Interviewer: The target is the urease accessory protein UreE from Desulfovibrionaceae, possibly just one domain of it, and the binder is a nanobody.

The target sequence is: MLRIREILAAPDGRTDDALTLPHHLRARSRQRVRLDSGREAGLLLPRGTVLRDGDVLLAEDGCRVLVRADIEPLSEACFADGQAMAMACFHLGNRHVPLEIGLGRIRYIHDPVVDDMLRTMGFAVTALMGPFHPEAGAYHMPHIRLNCEPVYVGSRP

The starting design is: QVQLVESGGGLVQPGGSLRLSCAASGFTDSIQIYAWFRQAPGKEREGVSWLFVSDDFTTYVDSVKDRFTISRHNANNTVYLQMNMLKPEDTAIYYCAAKLDSSLDVRPSQFDYWGQGTQVTVSS

A model of the two together, with the target as the first chain:
Amino acid sequence: MLRIREILAAPDGRTDDALTLPHHLRARSRQRVRLDSGREAGLLLPRGTVLRDGDVLLAEDGCRVLVRADIEPLSEACFADGQAMAMACFHLGNRHVPLEIGLGRIRYIHDPVVDDMLRTMGFAVTALMGPFHPEAGAYHMPHIRLNCEPVYVGSRP
Amino acid sequence: QVQLVESGGGLVQPGGSLRLSCAASGFTDSIQIYAWFRQAPGKEREGVSWLFVSDDFTTYVDSVKDRFTISRHNANNTVYLQMNMLKPEDTAIYYCAAKLDSSLDVRPSQFDYWGQGTQVTVSS
């Protein structure tokens, strides 16, 4: 079984295979997966790693694997007023609802309770089937190192 | 046990309409999600539309949005797919599927029961 332990920090745009997963599976850093080619692989990424659409993984055999967000059932609310949107995000955040936040709209994984809450607050909620890109925790995003600093484990950003 | 039987497929000209039916029988009260999938020659089976029984939430892939409508009639345990403005690329075998749990992983591998399929052909 092919092992994958690494997200490439500086991908060069070349990929050999793809891995298409919905959000809840992209949040599992250790799992058995089937690549889009049909190859079986094991994800052995550091704990707490969340894969994002467009990440490139490096397998032990040198294979580069493009991560793609799979489509999944989503709810969407649109807002003309920024204060109304901020209020909705506050209430949903207080309930620990992962949100994809865009200009004048939010998306979340379909949930009848959340849909009803937003409708009770006076917001229209519509359905879509699409990829989900929730707001991620800033400290866990893979990135190119932008500055040099003394070597400290756990030093604050 | 659940059994699903599709009907309503056929040959239609571009721009035409068809209504597919999926008659469900058996322990249908346990079904949480109904879906339509389709498979064109030489392609993988793909999702078309989903209906969540608990709140009648319906959703569609972009390629059929505004042309197809999924609906359910409790009185006869039947799920429908109304297909309007049909295009040649809609040609496929259409499958009805049912899922017994409400988890939101709606990939084909997550569906418990499948119909045998009904052919839809769109050509001039």

How does it sit?

Designer: Every structure and ranking here comes from computation, not measurement. Numbering is sequential along each chain, with no antibody scheme. In the nanobody's CDR2 loop, W50 and T59 touch the target's M129, F52 lies against its P73 and H110, and D55 and F57 also meet H110. From CDR3, L104 and V106 reach the target's P73, L104 also meets I109, and D105 touches H24.

Interviewer: Take two replacements in CDR3: V to P at position 106 and R to H at position 107.

Designer: That design ranks far lower than the start, which remains the running best. V106 rests on the target's P73, whereas proline meets E72 and M129 instead. R107 grazes the target's L21, P22, L25 and D70, while histidine finds no lasting contact. Proline may reshape the loop, but the pair doesn't show which replacement is responsible.

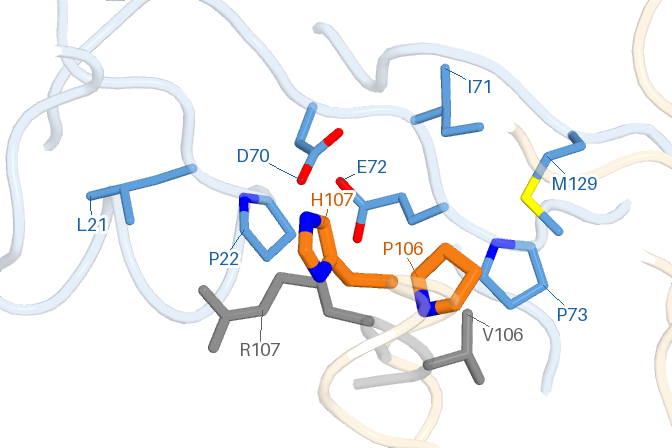
V to P at position 106 and R to H at position 107 near target P22, E72, P73 and M129, with old side chains gray, new ones orange and target residues blue. Only one of the repeated predictions is pictured each time, with dashes for its possible hydrogen bonds; only those that persist from model to model count as bonds in the text.

Interviewer: What about D to N at position 55, in CDR2?

Designer: It ranks far lower and is dropped. D55 hydrogen-bonds to the target's H110 and touches P112, close to the similarly charged D115. With asparagine, the binder has no reliable predicted placement. The side chains are nearly the same shape, so I infer that the negative charge helps with H110 more than it costs near D115.

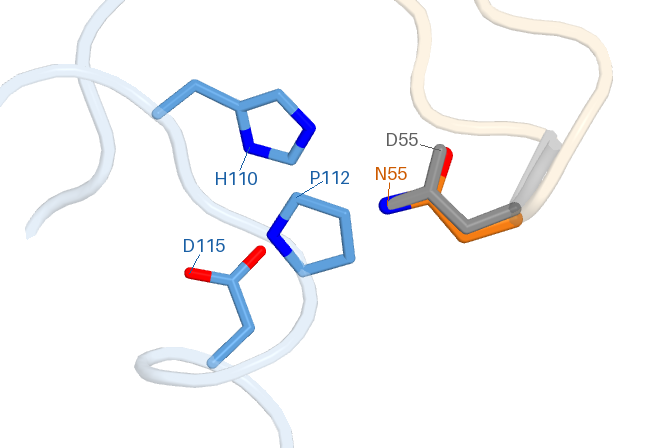
D to N at position 55, with target H110, P112 and D115.

Interviewer: And T to I at position 28, in CDR1?

Designer: The ranking is essentially unchanged, so the start stays. Neither side chain keeps in contact with the target, and the extra hydrophobic surface presumably has nothing to cover.

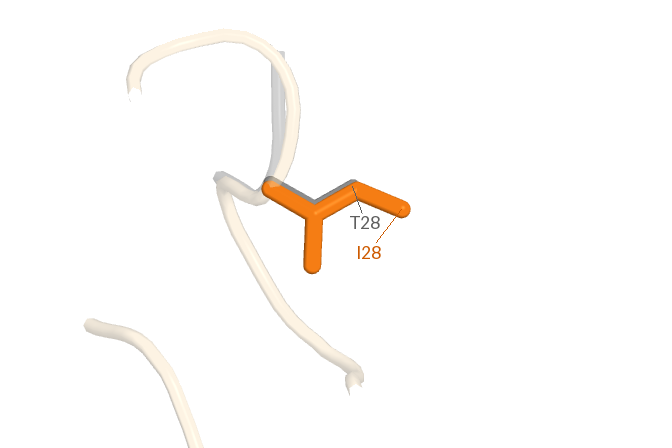
T to I at position 28, with no target residue near enough to draw.

Interviewer: How does T to L at position 59, in CDR2, do?

Designer: Far lower in the ranking, so threonine stays. T59 touches the target's M129 and hydrogen-bonds to the backbone of L128 and M129. Leucine touches P73, A127, L128 and M129, but has no hydroxyl for those bonds. The lost bonding could matter, as could leucine's longer reach against that strand.

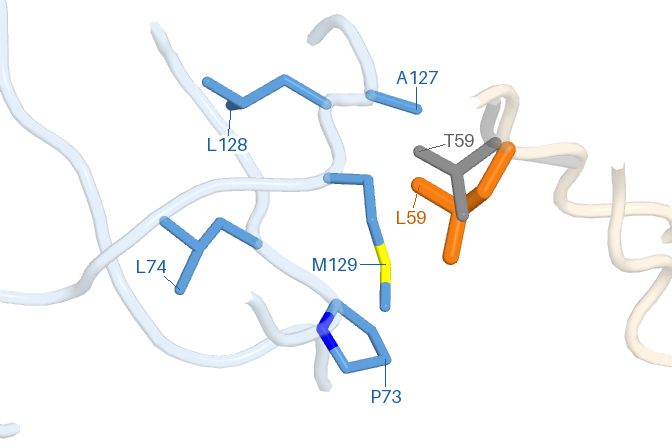
T to L at position 59, with target P73, A127, L128 and M129.

Interviewer: What happens with F to Y at position 57, in the same loop?

Designer: This design ranks higher and becomes the running best. F57 lies against the target's H110 and A127. Tyrosine keeps those contacts, adds P73 and L74, and hydrogen-bonds to the backbone of L74 and L128. The added hydroxyl probably lets the ring use the polar groups along these strands without giving up its packing.

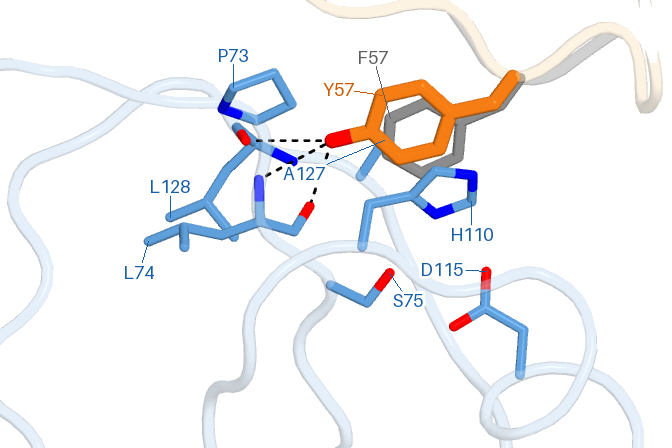
F to Y at position 57, with target P73, L74, H110, A127 and L128.

Interviewer: Now I to V at position 31, in CDR1, together with T to V at position 59.

Designer: The pair ranks higher, and both replacements join Y57 in the running best. Position 31 stays clear of the target before and after. V59 gives up threonine's backbone hydrogen bonds and nestles against the target's A127, L128 and M129, while the binder's Y57 loses its bond to L128. Valine is a nonpolar match for threonine's shape, which may suit this patch, though neither replacement can take the credit alone.

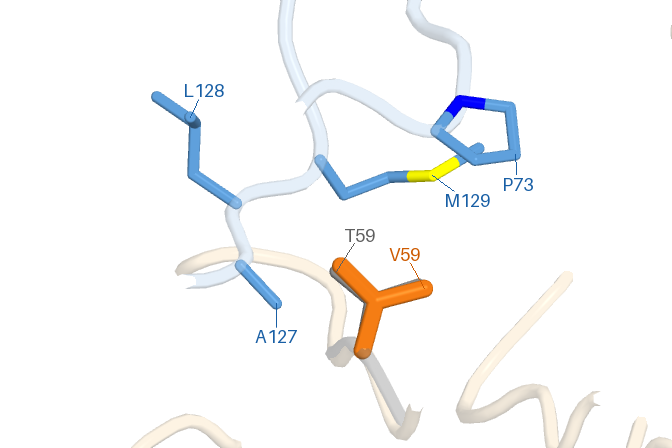
T to V at position 59, with target A127, L128 and M129.

Interviewer: What does L to V at position 104, in CDR3, do?

Designer: It ranks higher again and is carried forward. By this stage L104 touches only the target's I109, and so does valine. A shorter hydrophobic side chain may fit more comfortably, but the contacts don't explain the gain.

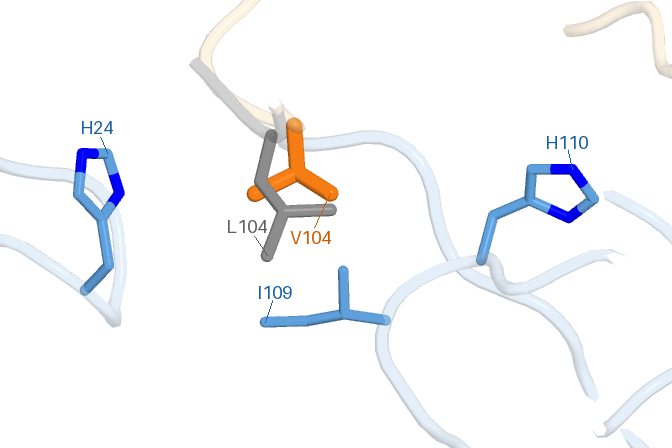
L to V at position 104, with target H24, I109 and H110.

Interviewer: And F to L at position 52, in CDR2?

Designer: That ranks far lower, and the running best keeps phenylalanine. Its ring lies against the target's P73 and H110, whereas with leucine the prediction settles on no clear arrangement. Flat aromatic faces pair well with proline and histidine rings, so hydrophobicity alone is probably not enough here.

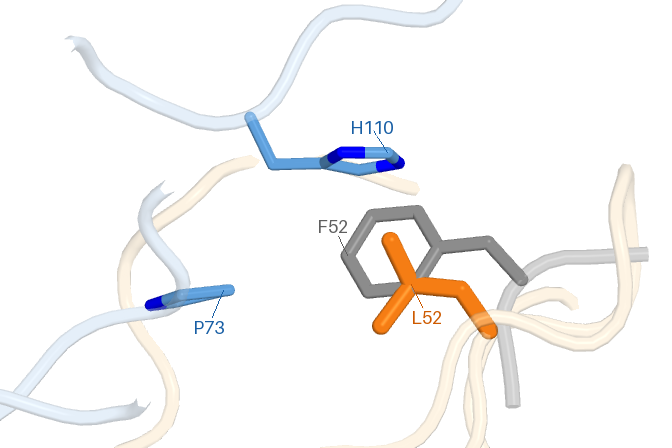
F to L at position 52, with target P73 and H110.

Interviewer: How about V to L at position 59?

Designer: The design ranks far lower and is set aside. Leucine keeps valine's contacts with the target's A127, L128 and M129 and adds P73, but the binder's Y57 loses touch with P73 and L74. Valine has no hydroxyl to lose, so crowding now seems a likelier explanation for leucine's results than missing hydrogen bonds.

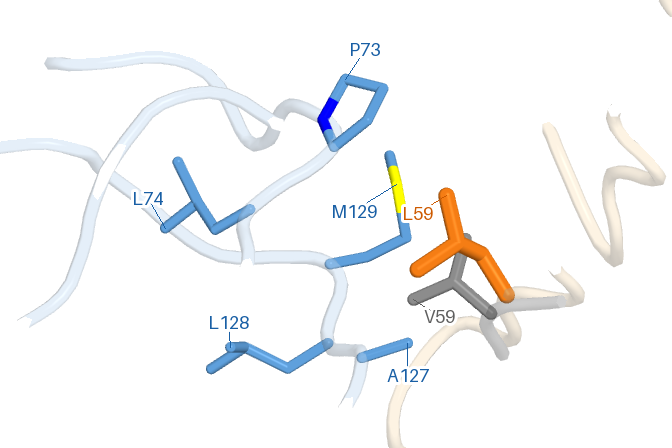
V to L at position 59, with target P73, L74, A127, L128 and M129.

Interviewer: And V to R at position 59?

Designer: Also far lower, so valine stays. Its fit against the target's A127 to M129 gives way to a complex too uncertain to read. Arginine is long and charged, plausibly a poor match for a tight, largely nonpolar spot.

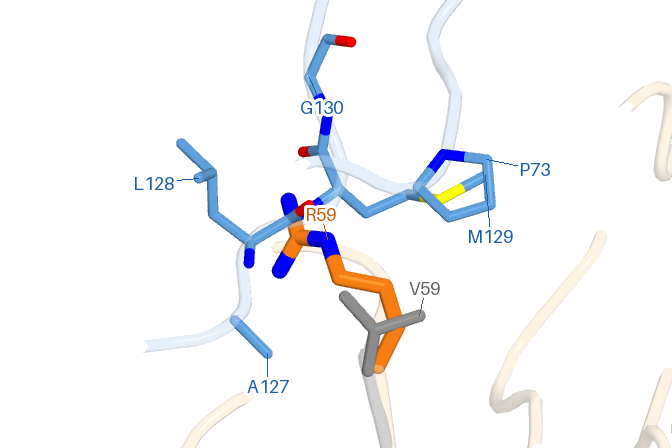
V to R at position 59, laid onto the earlier design's pose, with target P73, A127, L128 and M129.

Interviewer: What comes of W to Q at position 50, in CDR2?

Designer: It ranks lower and isn't kept. Both side chains touch the target's M129, so the partner is unchanged. Tryptophan's broad ring probably covers methionine better than a small polar amide can.

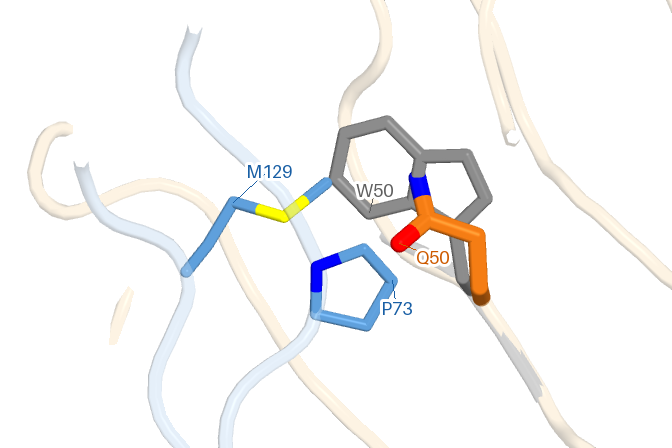
W to Q at position 50, with target P73 and M129.

Interviewer: Consider D to L at position 55 with Y to R at position 57.

Designer: Together they rank far lower, leaving the running best as it is. The design gives up both the aspartate that bonds to the target's H110 and the ring that spans P73, L74, H110 and A127, and no dependable binding arrangement emerges. Either loss might be enough.

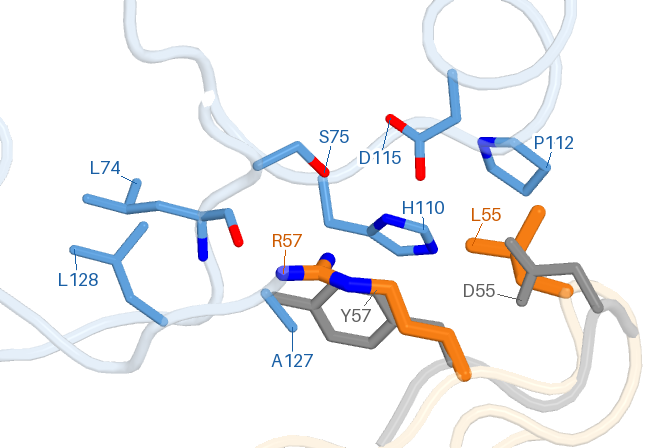
D to L at position 55 and Y to R at position 57, laid onto the earlier design's pose, with target L74, H110, P112 and A127.

Interviewer: What about D to Q at position 55 alone?

Designer: That design ranks far lower and is discarded. In place of aspartate's contacts with the target's H110 and P112, there is no trustworthy model of the interface. Glutamine, like asparagine, can hydrogen-bond but is neutral, which again suggests that the charge matters.

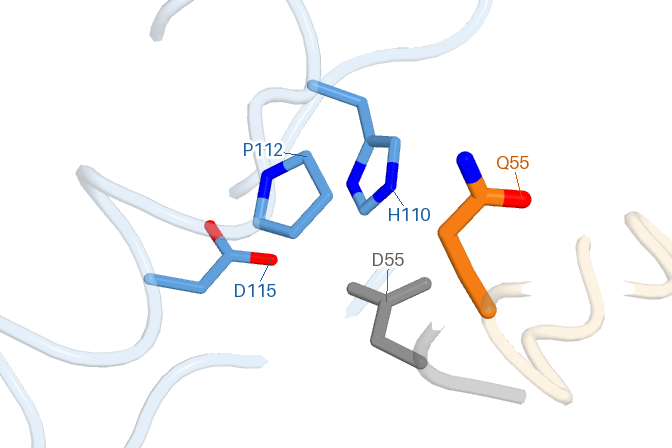
D to Q at position 55, with target H110, P112 and D115.

Interviewer: And Y to W at position 57?

Designer: The two rank about level, so tyrosine stays. Tryptophan covers the same target residues, P73, L74, H110 and A127, but hydrogen-bonds to H110 instead of the L74 backbone. The binder's K65 also gains a bond to the target's A127 backbone. An aromatic ring with a hydrogen-bonding group seems to serve in either form.

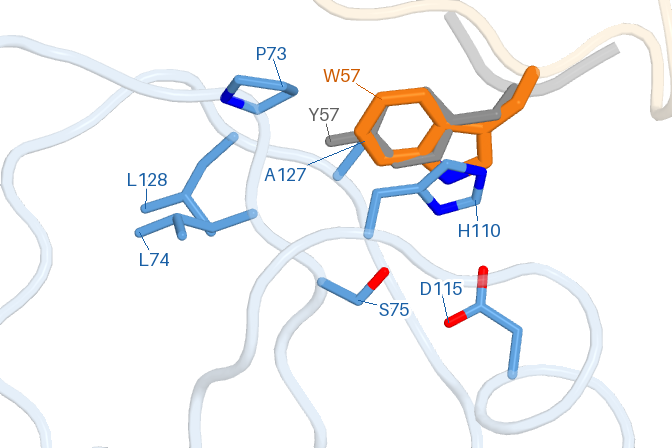
Y to W at position 57, with target P73, L74, H110 and A127.

Interviewer: What of Y to R at position 57 with R to Y at position 107?

Designer: This ranks far lower, and neither replacement is kept. In the running best, Y57 has its ring contacts and R107 touches the target's P22. With the two exchanged, the binder's placement is uncertain. Losing the ring at 57 is a plausible cause, but arginine appears there only alongside another replacement.

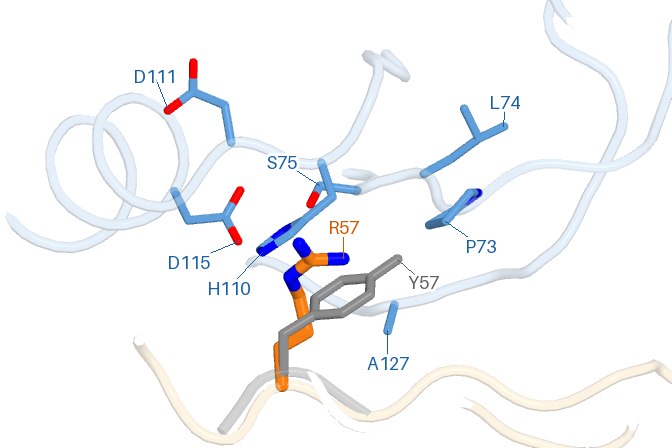
Y to R at position 57, laid onto the earlier design's pose, with target P73, L74, H110 and A127.

Interviewer: Which design is best overall?

Designer: The one carrying V31, Y57, V59 and V104. It ranks far higher than the start, and its interface is predicted with confidence.

Its sequence is: QVQLVESGGGLVQPGGSLRLSCAASGFTDSVQIYAWFRQAPGKEREGVSWLFVSDDYTVYVDSVKDRFTISRHNANNTVYLQMNMLKPEDTAIYYCAAKLDSSVDVRPSQFDYWGQGTQVTVSS

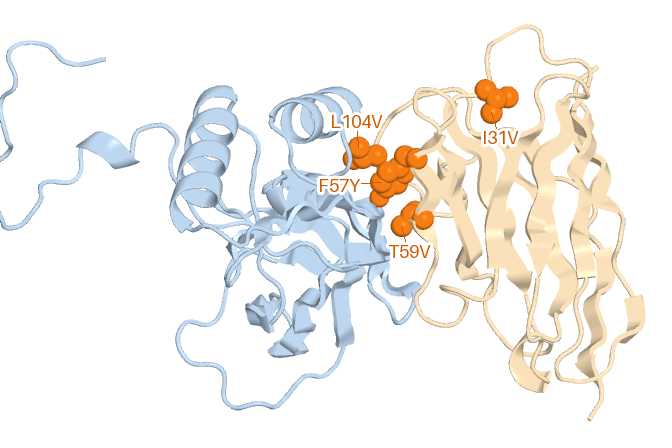
The whole final complex, with the target pale blue, the binder pale orange and side chains that differ from the start as orange spheres.

Interviewer: So what does this target want from a binder?

Designer: The predictions favor a CDR2 that covers the target's P73, H110 and the strand from A127 to M129. That means tryptophan at 50 against M129, phenylalanine at 52 against P73 and H110, and aspartate at 55 bonding to H110. Position 57 does best with an aromatic that can hydrogen-bond, tyrosine or tryptophan, and 59 with a compact branched side chain such as valine.

In CDR3, they favor valine at 104 against the target's I109. The binder's D105, V106 and R107 complete the interface at H24, P73 and P22, though their individual importance is untested.

They argue against neutral amides at 55, leucine or arginine at 59, and giving up the rings at 50, 52 and probably 57. Touching more target residues is no advantage in itself, especially when it comes at a neighbor's expense.